The target was a site-specific DNA-methyltransferase (adenine-specific) from Lactobacillaceae.

Target sequence: MTIHKNPLVKPFVKWAGGKRQLLPEIKRYLPSKIKDYYEPFVGGGAVFLDIQCPHPVINDFNDELINTYLVVRDDVDSLIHLLKKHELNNSSDYYYQMRAWDRTGELQKRSNTERAARFIYLNKTGFNGLFRVNSQGQINVPYGRYKNPAIVNEEVLHAVSLYYYWWNIVSLYNVLI

Starting minibinder sequence: MKALIQKFLRAAQNPNSTVEQVDALFNQVVKGVVKTGYKLSPKEREQIGKGYFAFLMMKEAEQ

Predicted starting complex, target first:
Amino acid sequence: MTIHKNPLVKPFVKWAGGKRQLLPEIKRYLPSKIKDYYEPFVGGGAVFLDIQCPHPVINDFNDELINTYLVVRDDVDSLIHLLKKHELNNSSDYYYQMRAWDRTGELQKRSNTERAARFIYLNKTGFNGLFRVNSQGQINVPYGRYKNPAIVNEEVLHAVSLYYYWWNIVSLYNVLI
Amino acid sequence: MKALIQKFLRAAQNPNSTVEQVDALFNQVVKGVVKTGYKLSPKEREQIGKGYFAFLMMKEAEQ
């Protein structure tokens, strides 16, 4: 197990019930050297971003979450621009307009980067950072009413983006079924 | 920003640099991008990412 850890390469989404609480226990069972790393349910990335191994392969059944990781790697400047817009417009009404995209058919019309910005915005401003959907796959998390939510962490987003710019993130694509 | 990027790249190529030193310079590049709004070119992003990766692989091999 490597002990290398850049403090800016850390989660940029909230993920309730994630592996962060289990991280000390998980690390007890990891080998001292990790060359290849596969995480089929990456979630918020607590383990993935802590290990910082050279050849990660991550997946999740949440297609919007995987899209968000790809956008951070590939289009971080545009993502930040959209997130700043969402931060300025943040309100209960704006939250529910953004949440409604998966109800109105709007989600399918939006770019990958627009979908990633929506995902992070809803995650940072939704109640307890929950990810929850109804039986139709539509997000049903209520507005969290945080006074000053930390929606745009530019340093973390840039660090994660640069850290993985040259990495073999292409391997994420190869584990989709 | 170009001078800072070059400082990072030189440190990443130096086998005597520590992981802590190279991490600090990487993070200074990141913080500089945020503070100044400097847009990294595709070449600069590749150089920074490749340089950081190569350094970390070299240090892992020394273990």
């Amino acid at each position: 197990m490597t002990i290398h850890k850049n403090p800016l390469v850390k989660p940029f989404v909230k993920w309730a019930g994630g592996k962060r609480q289990l991280l000390p226990e998980i690390k007890r069972y990891l080998p001292s050297k990790i060359k290849d790393y596969y995480e089929p349910f990456v979630g918020g990335g607590a383990v993935f971003l802590d290990i910082q191994c050279p050849h990660p392969v991550i997946n999740d059944f949440n297609d919007e979450l995987i899209n968000t990781y790809l956008v951070v790697r590939d289009d971080v400047d545009s993502l930040i621009h959209l997130l700043k817009k969402h931060e300025l417009n943040n309100s209960s009404d704006y939250y529910y307009q953004m949440r409604a995209w998966d109800r109105t058919g709007e989600l399918q019309k939006r770019s990958n980067t627009e979908r990633a910005a929506r995902f992070i915005y809803l995650n940072k401003t939704g109640f307890n950072g929950l990810f929850r959907v109804n039986s139709q796959g539509q997000i049903n998390v209520p507005y969290g009413r945080y006074k000053n939510p930390a929606i745009v962490n530019e340093e973390v987003l840039h660090a994660v983006s640069l850290y993985y710019y040259w990495w073999n993130i292409v391997s994420l694509y190869n584990v989709l079924i | 920003m170009k001078a800072l990027i070059q400082k990072f790249l030189r440190a990443a190529q130096n086998p005597n640099s520590t992981v802590e030193q190279v991490d600090a310079l990487f993070n200074q590049v990141v913080k500089g991008v945020v503070k100044t709004g400097y847009k990294l070119s595709p070449k600069e992003r590749e150089q920074i990412g490749k340089g950081y990766f190569a350094f970390l692989m070299m240090k892992e091999a020394e273990q």

All structures and binding effects described here were predicted by computation, not measured in a laboratory.

## Step 1: V33M, P42R, F53V

Replacing these three binder residues left predicted affinity about the same, and the starting design remained the baseline. Met33 lay against the target's His158 as valine had, and Arg42, like proline, only grazed Tyr165. In the binder's third helix, Phe53 had covered the target's Pro54, Trp166 and Trp167, whereas the smaller valine reached only Trp167. A large ring at position 53 therefore seemed dispensable.

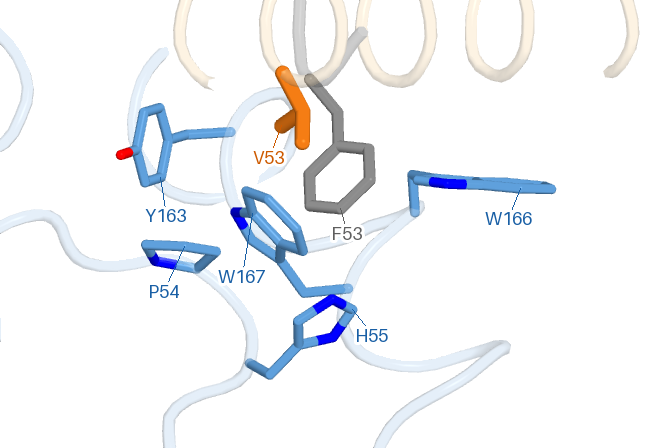
F53V near the target's Pro54, Trp166 and Trp167, with the old side chain in gray, the new one in orange and target residues in blue. Throughout, dashed lines are the polar contacts of just the one model drawn; the text counts only contacts that most of the models share.

## Step 2: N27Y, E46M, L56T

This combination was strongly disfavored by the calculation and was dropped. Tyr27, in the second helix, kept asparagine's contact with the target's Leu8 but lost its hydrogen bond to Asn6. Leu56 had rested on the target's His4 and Tyr163, while the shorter threonine merely brushed His4. Met46 added Tyr165 to an existing contact with Trp166. The losses at 27 and 56 were plausible causes, though neither was isolated.

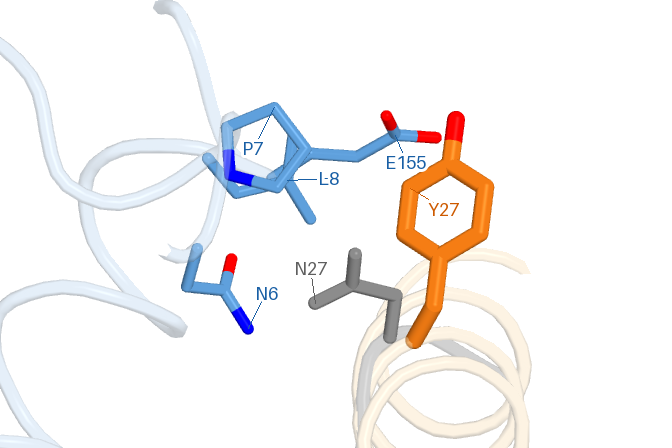
N27Y beside the target's Asn6 and Leu8.

## Step 3: R45L

Predicted affinity fell sharply with R45L alone, so arginine stayed. From the third helix, Arg45 had hydrogen-bonded to the target's Ser161 while lying against Leu162 and Tyr165. With leucine, the model could not place the binder reliably. The site probably needed both parts of arginine, a long aliphatic stem for packing and a charged tip for polar partners.

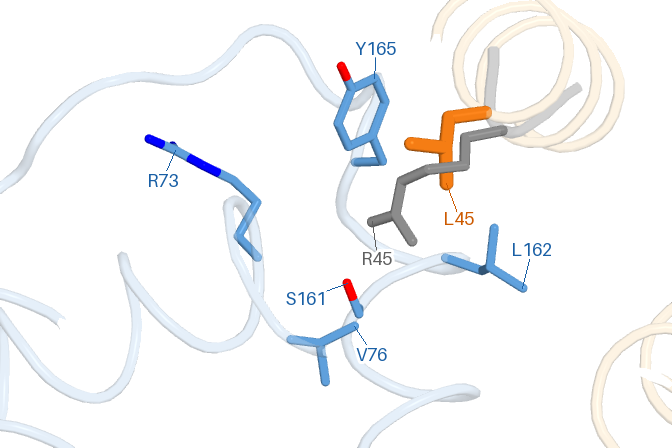
R45L among the target's Ser161, Leu162 and Tyr165.

## Step 4: F26E, K50R, Y52P

With these replacements the binder was far less likely to bind, by the model, and none was kept. No dependable arrangement of the complex emerged. In the baseline, Phe26 covered the target's Ala159 and Leu162, Lys50 leaned on Trp166, and Tyr52 hydrogen-bonded to Asn6 while touching Tyr163. A carboxylate on a nonpolar patch could have been costly, as could a proline within the third helix, where it cannot donate a backbone hydrogen bond.

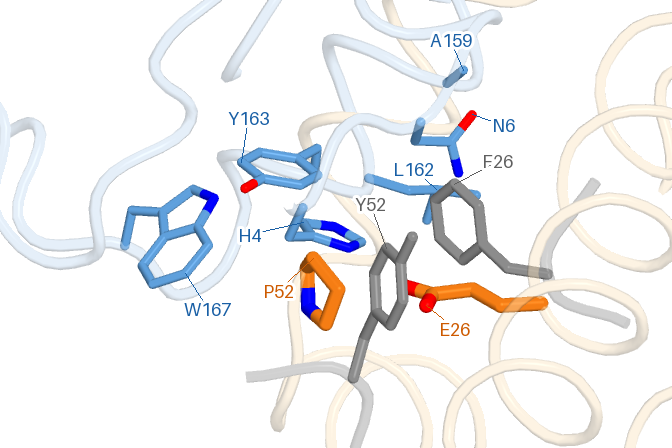
F26E and Y52P, overlaid on the baseline pose, with the target's Asn6, Ala159, Leu162 and Tyr163.

## Step 5: K31N

K31N gave weaker predicted binding and was set aside. Lys31, in the second helix, had lain along the target's Glu155, whereas asparagine only skimmed Glu155 and Leu8. A new hydrogen bond from the binder's Tyr52 to the target's His4 did not make up the difference. Losing length and positive charge beside an acidic residue may have contributed, but the contacts did not establish the cause.

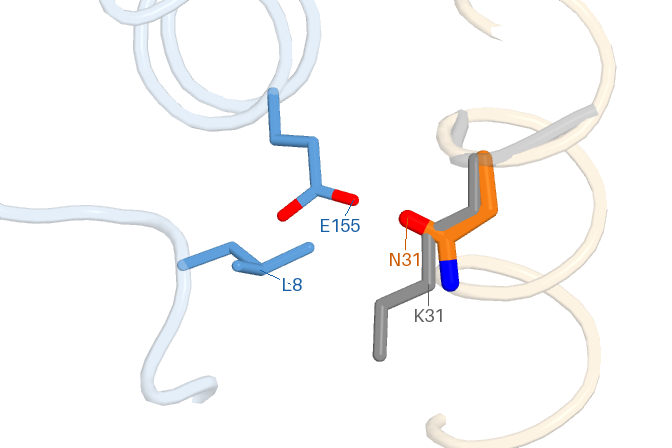
K31N next to the target's Leu8 and Glu155.

## Step 6: F26H

The calculation heavily disfavored F26H, and the baseline kept phenylalanine. Its packing against the target's Ala159 and Leu162 gave way to a complex too uncertain to interpret. Histidine is also a flat ring, but it is smaller and more polar, which suggested that this patch required hydrophobic surface as well as ring shape.

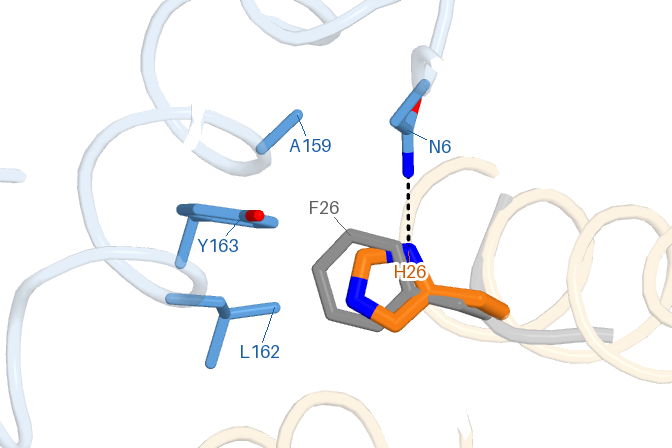
F26H facing the target's Ala159 and Leu162.

## Step 7: V30I, R45L, F53Y

Predicted binding was much weaker for this set, which was discarded. The binder's Val30 had nestled among the target's Leu8, Glu155 and Ala159, but the variant had no trustworthy pose from which to read new contacts. Since R45L had done similar damage alone, the result said little about isoleucine at 30 or tyrosine at 53.

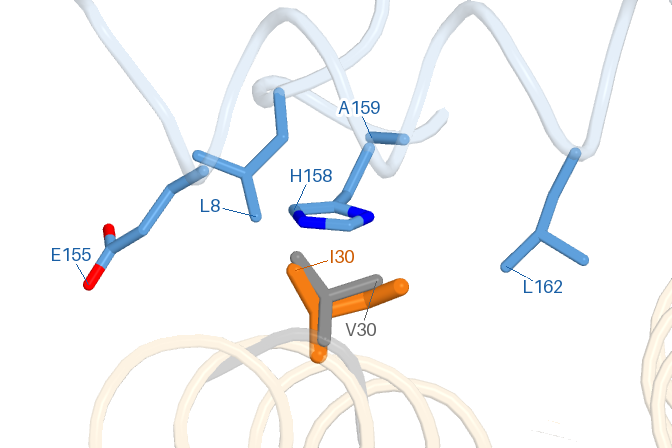
V30I among the target's Leu8, Glu155 and Ala159.

## Step 8: F26W

F26W was expected to reduce affinity and was not adopted, although it cost less than histidine had. Tryptophan held on to the target's Leu162 but exchanged Ala159 for Tyr163. Its hydrophobic surface presumably preserved the binding mode, while the larger ring system fitted less well over Ala159.

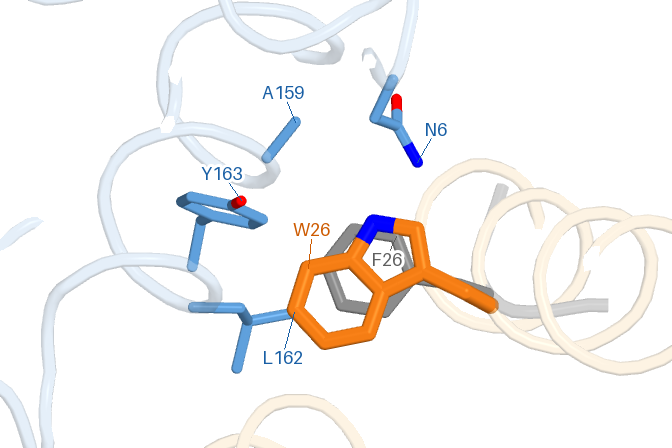
F26W with the target's Ala159, Leu162 and Tyr163.

## Step 9: G49S

Predicted affinity rose with G49S, and this variant became the baseline. Gly49, in the third helix, had made only glancing contact with the target's Leu162 and Trp166. Serine hydrogen-bonded to the backbone of both and also packed against Trp166. Meanwhile, the binder's Arg45 traded its hydrogen bond to the target's Ser161 for a salt bridge with Asp77.

A small hydroxyl side chain apparently suited this gap at the end of a target helix, where backbone groups often lack partners. The new salt bridge may have shared in the gain.

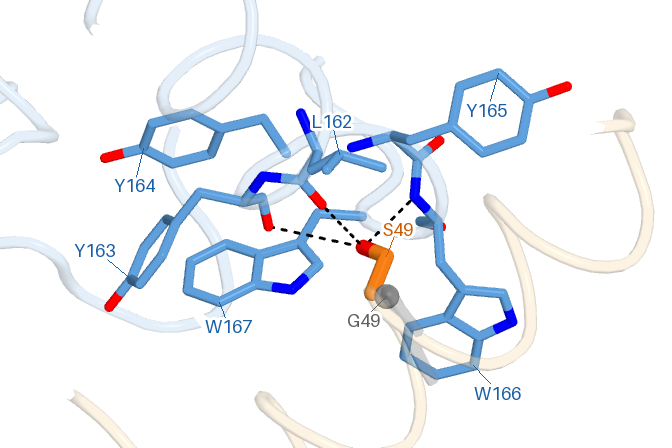
G49S alongside the target's Leu162, Tyr163 and Trp166.

## Step 10: V33S, E46K, F53Q

These replacements made no appreciable difference to predicted binding, and the G49S baseline stood. Ser33 lost valine's contact with the target's His158, which the binder's Val34 picked up, and the binder's Ile48 met the target's Leu162. Lys46 still rested on Trp166 despite the reversed charge. Phe53 had been touching the target's Pro54, His55 and Trp167; glutamine gave up His55 but packed on Tyr163 and hydrogen-bonded to its backbone. Gains and losses may have cancelled.

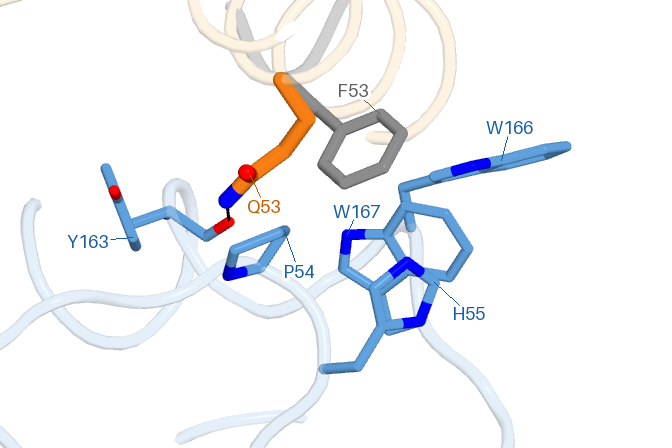
F53Q near the target's Pro54, His55, Tyr163 and Trp167.

## Step 11: V34I, Y52W, L56A

A steep fall in predicted affinity followed these replacements, and they were rejected. Ile34 added the target's His158 to valine's contacts with Glu154 and Glu155. Trp52 stayed on the target's Tyr163 and reached Gln52, but lost tyrosine's hydrogen bond to Asn6. Alanine at 56 no longer reached Tyr163, and the binder's Phe26 shifted from Tyr163 toward Asn6. As in step 2, a lost bond to Asn6 coincided with a shortened residue 56, so their effects could not be separated.

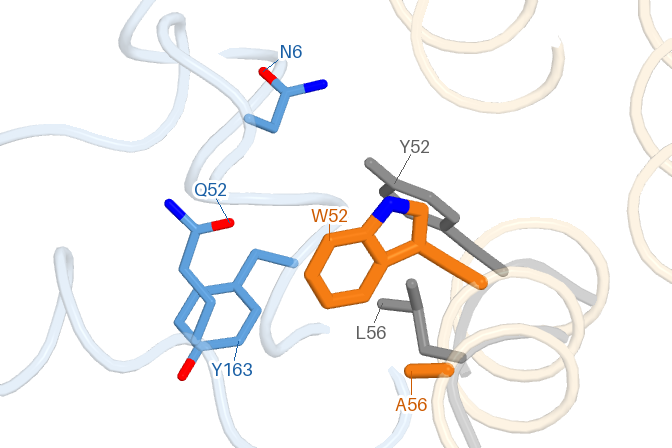
Y52W and L56A with the target's Asn6, Gln52 and Tyr163.

## Step 12: A3E, F53Q, M58R

The calculation favored this combination, and all three replacements joined G49S in the baseline. Neither position 3, in the first helix, nor position 58, in the third, touched the target consistently before or after. Gln53 again kept the target's Pro54 and Trp167, let go of His55, and gained packing and a backbone hydrogen bond at Tyr163.

That bond offered a plausible explanation, since glutamine can pack with its stem and bond with its amide. However, F53Q had brought no net gain with different partners in step 10, so it could not be credited alone.

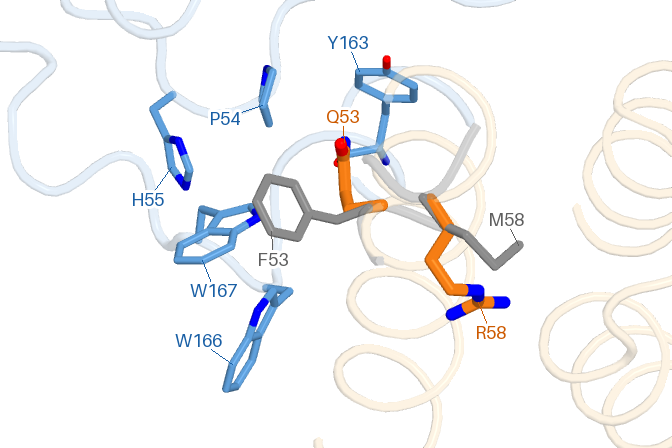
F53Q and M58R, shown with the target's Pro54, Tyr163 and Trp167.

## Step 13: F26K

Lysine at 26 made the binder much less likely to bind, by the model, and was not retained. Where phenylalanine had sat on the target's Ala159 and Leu162, no reliable new contacts could be assigned. Together with the histidine and tryptophan results, this pointed to a site needing a nonpolar ring of phenylalanine's size.

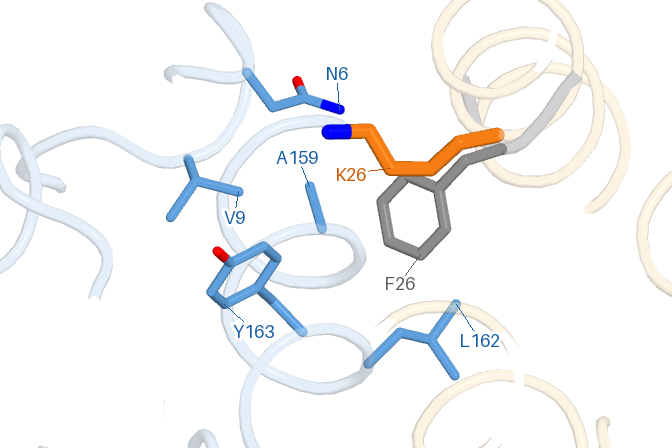
F26K, superimposed on the baseline pose, near the target's Ala159 and Leu162.

## Step 14: V30E

V30E was expected to reduce affinity greatly, and valine was kept. The second helix lost its compact contact with the target's Leu8, Glu155 and Ala159, and the binder's placement became uncertain. Glutamate would probably have forced a longer, charged side chain into a snug, largely nonpolar space beside another carboxylate.

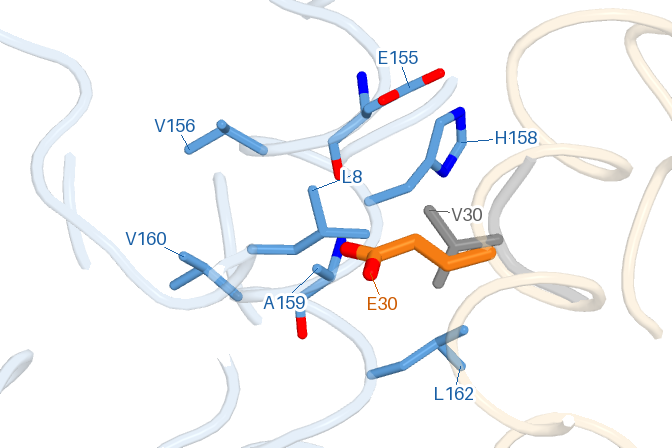
V30E, laid onto the baseline pose, among the target's Leu8, Glu155 and Ala159.

## Step 15: A61S

Predicted affinity was essentially unchanged by A61S, and the baseline did not change. Ala61, near the binder's C-terminus, had only grazed the target's Lys33, and serine found no lasting partner. Unlike the hydroxyl at 49, this one apparently lay too far out to be useful.

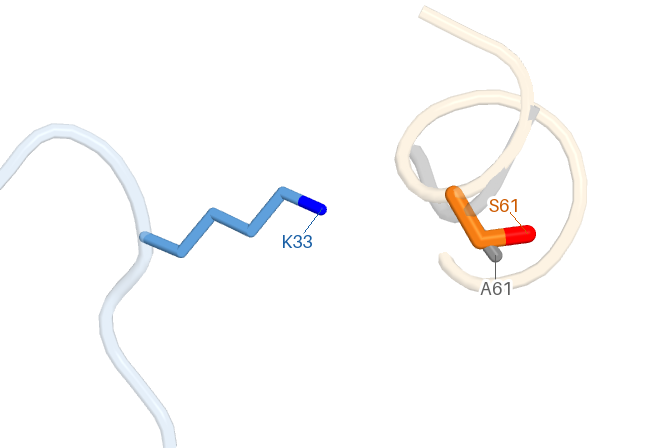
A61S and the target's Lys33.

## Step 16: K31V, K39N, E46Y

The calculation neither favored nor disfavored this set, so it was not carried forward. Val31 barely reached the target's Glu155, and loop residue 39 remained at the fringe of Asp77. Tyr46 spread over Tyr165 as well as Trp166. The binder's Gln53 also gained the target's Trp166, while the binder's Asp23 lost its packing on His4.

Position 31 had thus loosened from Glu155 without the penalty of step 5. Either the added packing compensated, or that earlier penalty was particular to asparagine.

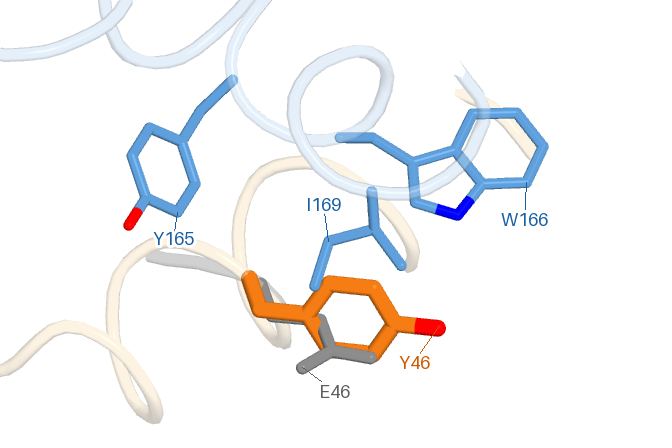
E46Y beside the target's Tyr165 and Trp166.

## Step 17: P42K

P42K left predicted binding about as strong as before, and proline stayed. At the start of the third helix, both side chains only brushed the target's Tyr165. As with arginine in step 1, a long basic residue here found no new partner.

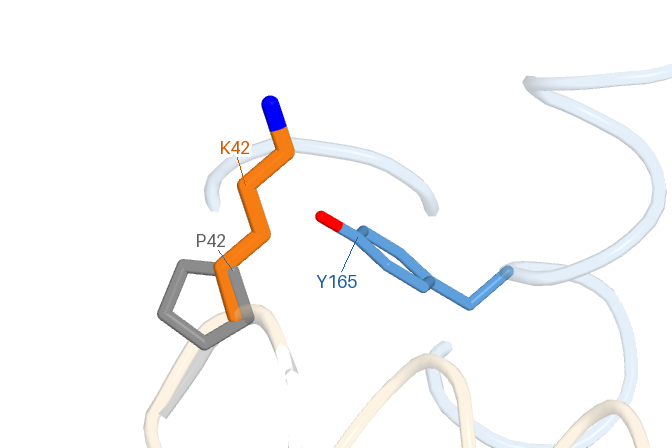
P42K near the target's Tyr165.

## Step 18: V30F, K39R, R45S

These replacements were strongly disfavored by the calculation and went no further. The model offered no credible docked arrangement. Serine at 45 was too short and lacked the charge to reproduce arginine's salt bridge with the target's Asp77, and phenylalanine may have overfilled valine's space between Leu8, Glu155 and Ala159. Either seemed a likelier cause than the conservative change at peripheral position 39.

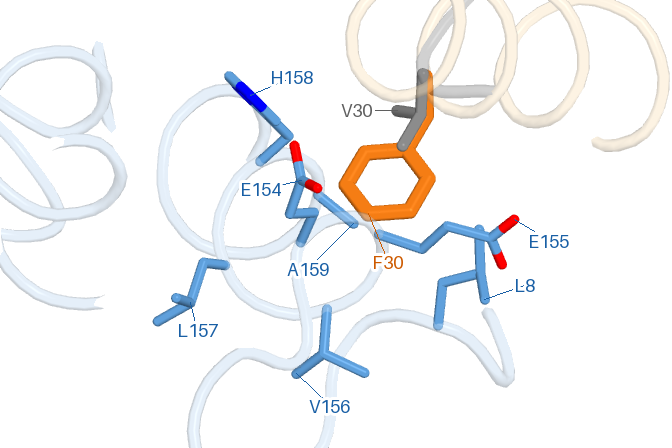
V30F, overlaid on the baseline pose, with the target's Leu8, Glu155 and Ala159.

## Step 19: V34T, K50R, Q53L

Predicted binding weakened with this set, and the baseline was retained. Thr34 kept valine's contacts with the target's Glu154 and Glu155, and Arg50 lay on Trp166 as lysine had. Leu53 still touched Tyr163 and Trp167 but lost Pro54 and the hydrogen bond to the Tyr163 backbone. This was consistent with a useful role for the glutamine amide, although the other replacements could have contributed.

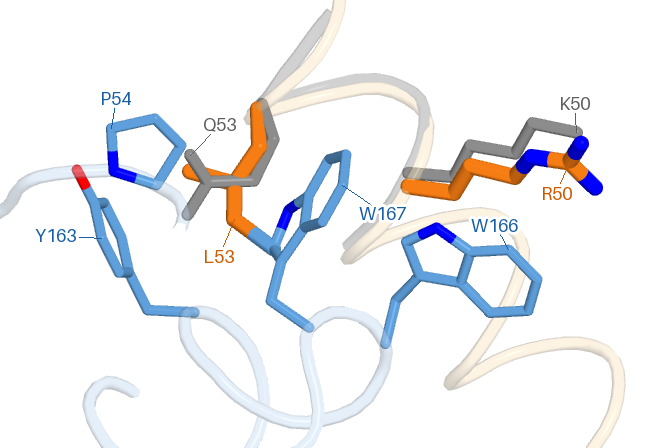
Q53L and K50R with the target's Pro54, Tyr163, Trp166 and Trp167.

## What the predictions favored

The best design was the one from step 12, carrying A3E, G49S, F53Q and M58R. Its predicted binding was far stronger than that of the starting design, and its interface was modelled with confidence.

Final sequence: MKELIQKFLRAAQNPNSTVEQVDALFNQVVKGVVKTGYKLSPKEREQISKGYQAFLMRKEAEQ

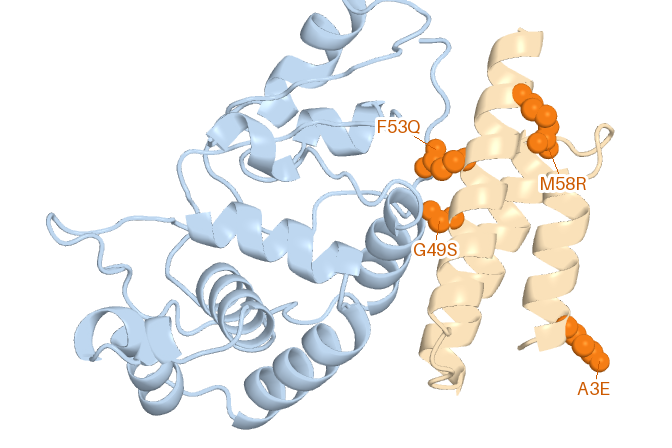
The whole final complex, with the target in pale blue, the binder in pale orange and side chains that differ from the start as orange spheres.

On the binder's second helix, the predictions favored a nonpolar core: phenylalanine at 26 over the target's Ala159 and Leu162, and a compact valine at 30 between Leu8, Glu155 and Ala159. On the third helix, they favored long, basic Arg45 reaching the target's Asp77, and small, polar Ser49, which in the final model bonded to the backbone of Leu162, Tyr163 and Trp166.

Evidence from combined replacements also supported Gln53 bonding to the target's Tyr163 backbone, Asn27 and Tyr52 bonding to Asn6, and Leu56 covering His4 and Tyr163. Binder positions 33, 42, 46 and 61 appeared tolerant, and lysine was preferred to asparagine at 31.

The changes to avoid, by these predictions, were polar, charged or oversized residues at 26, an acid at 30 and shorter, uncharged residues at 45. Less certainly, the model also disfavored bulk at 30, proline at 52, trimming Leu56 and giving up the hydrogen bonds to the target's Asn6.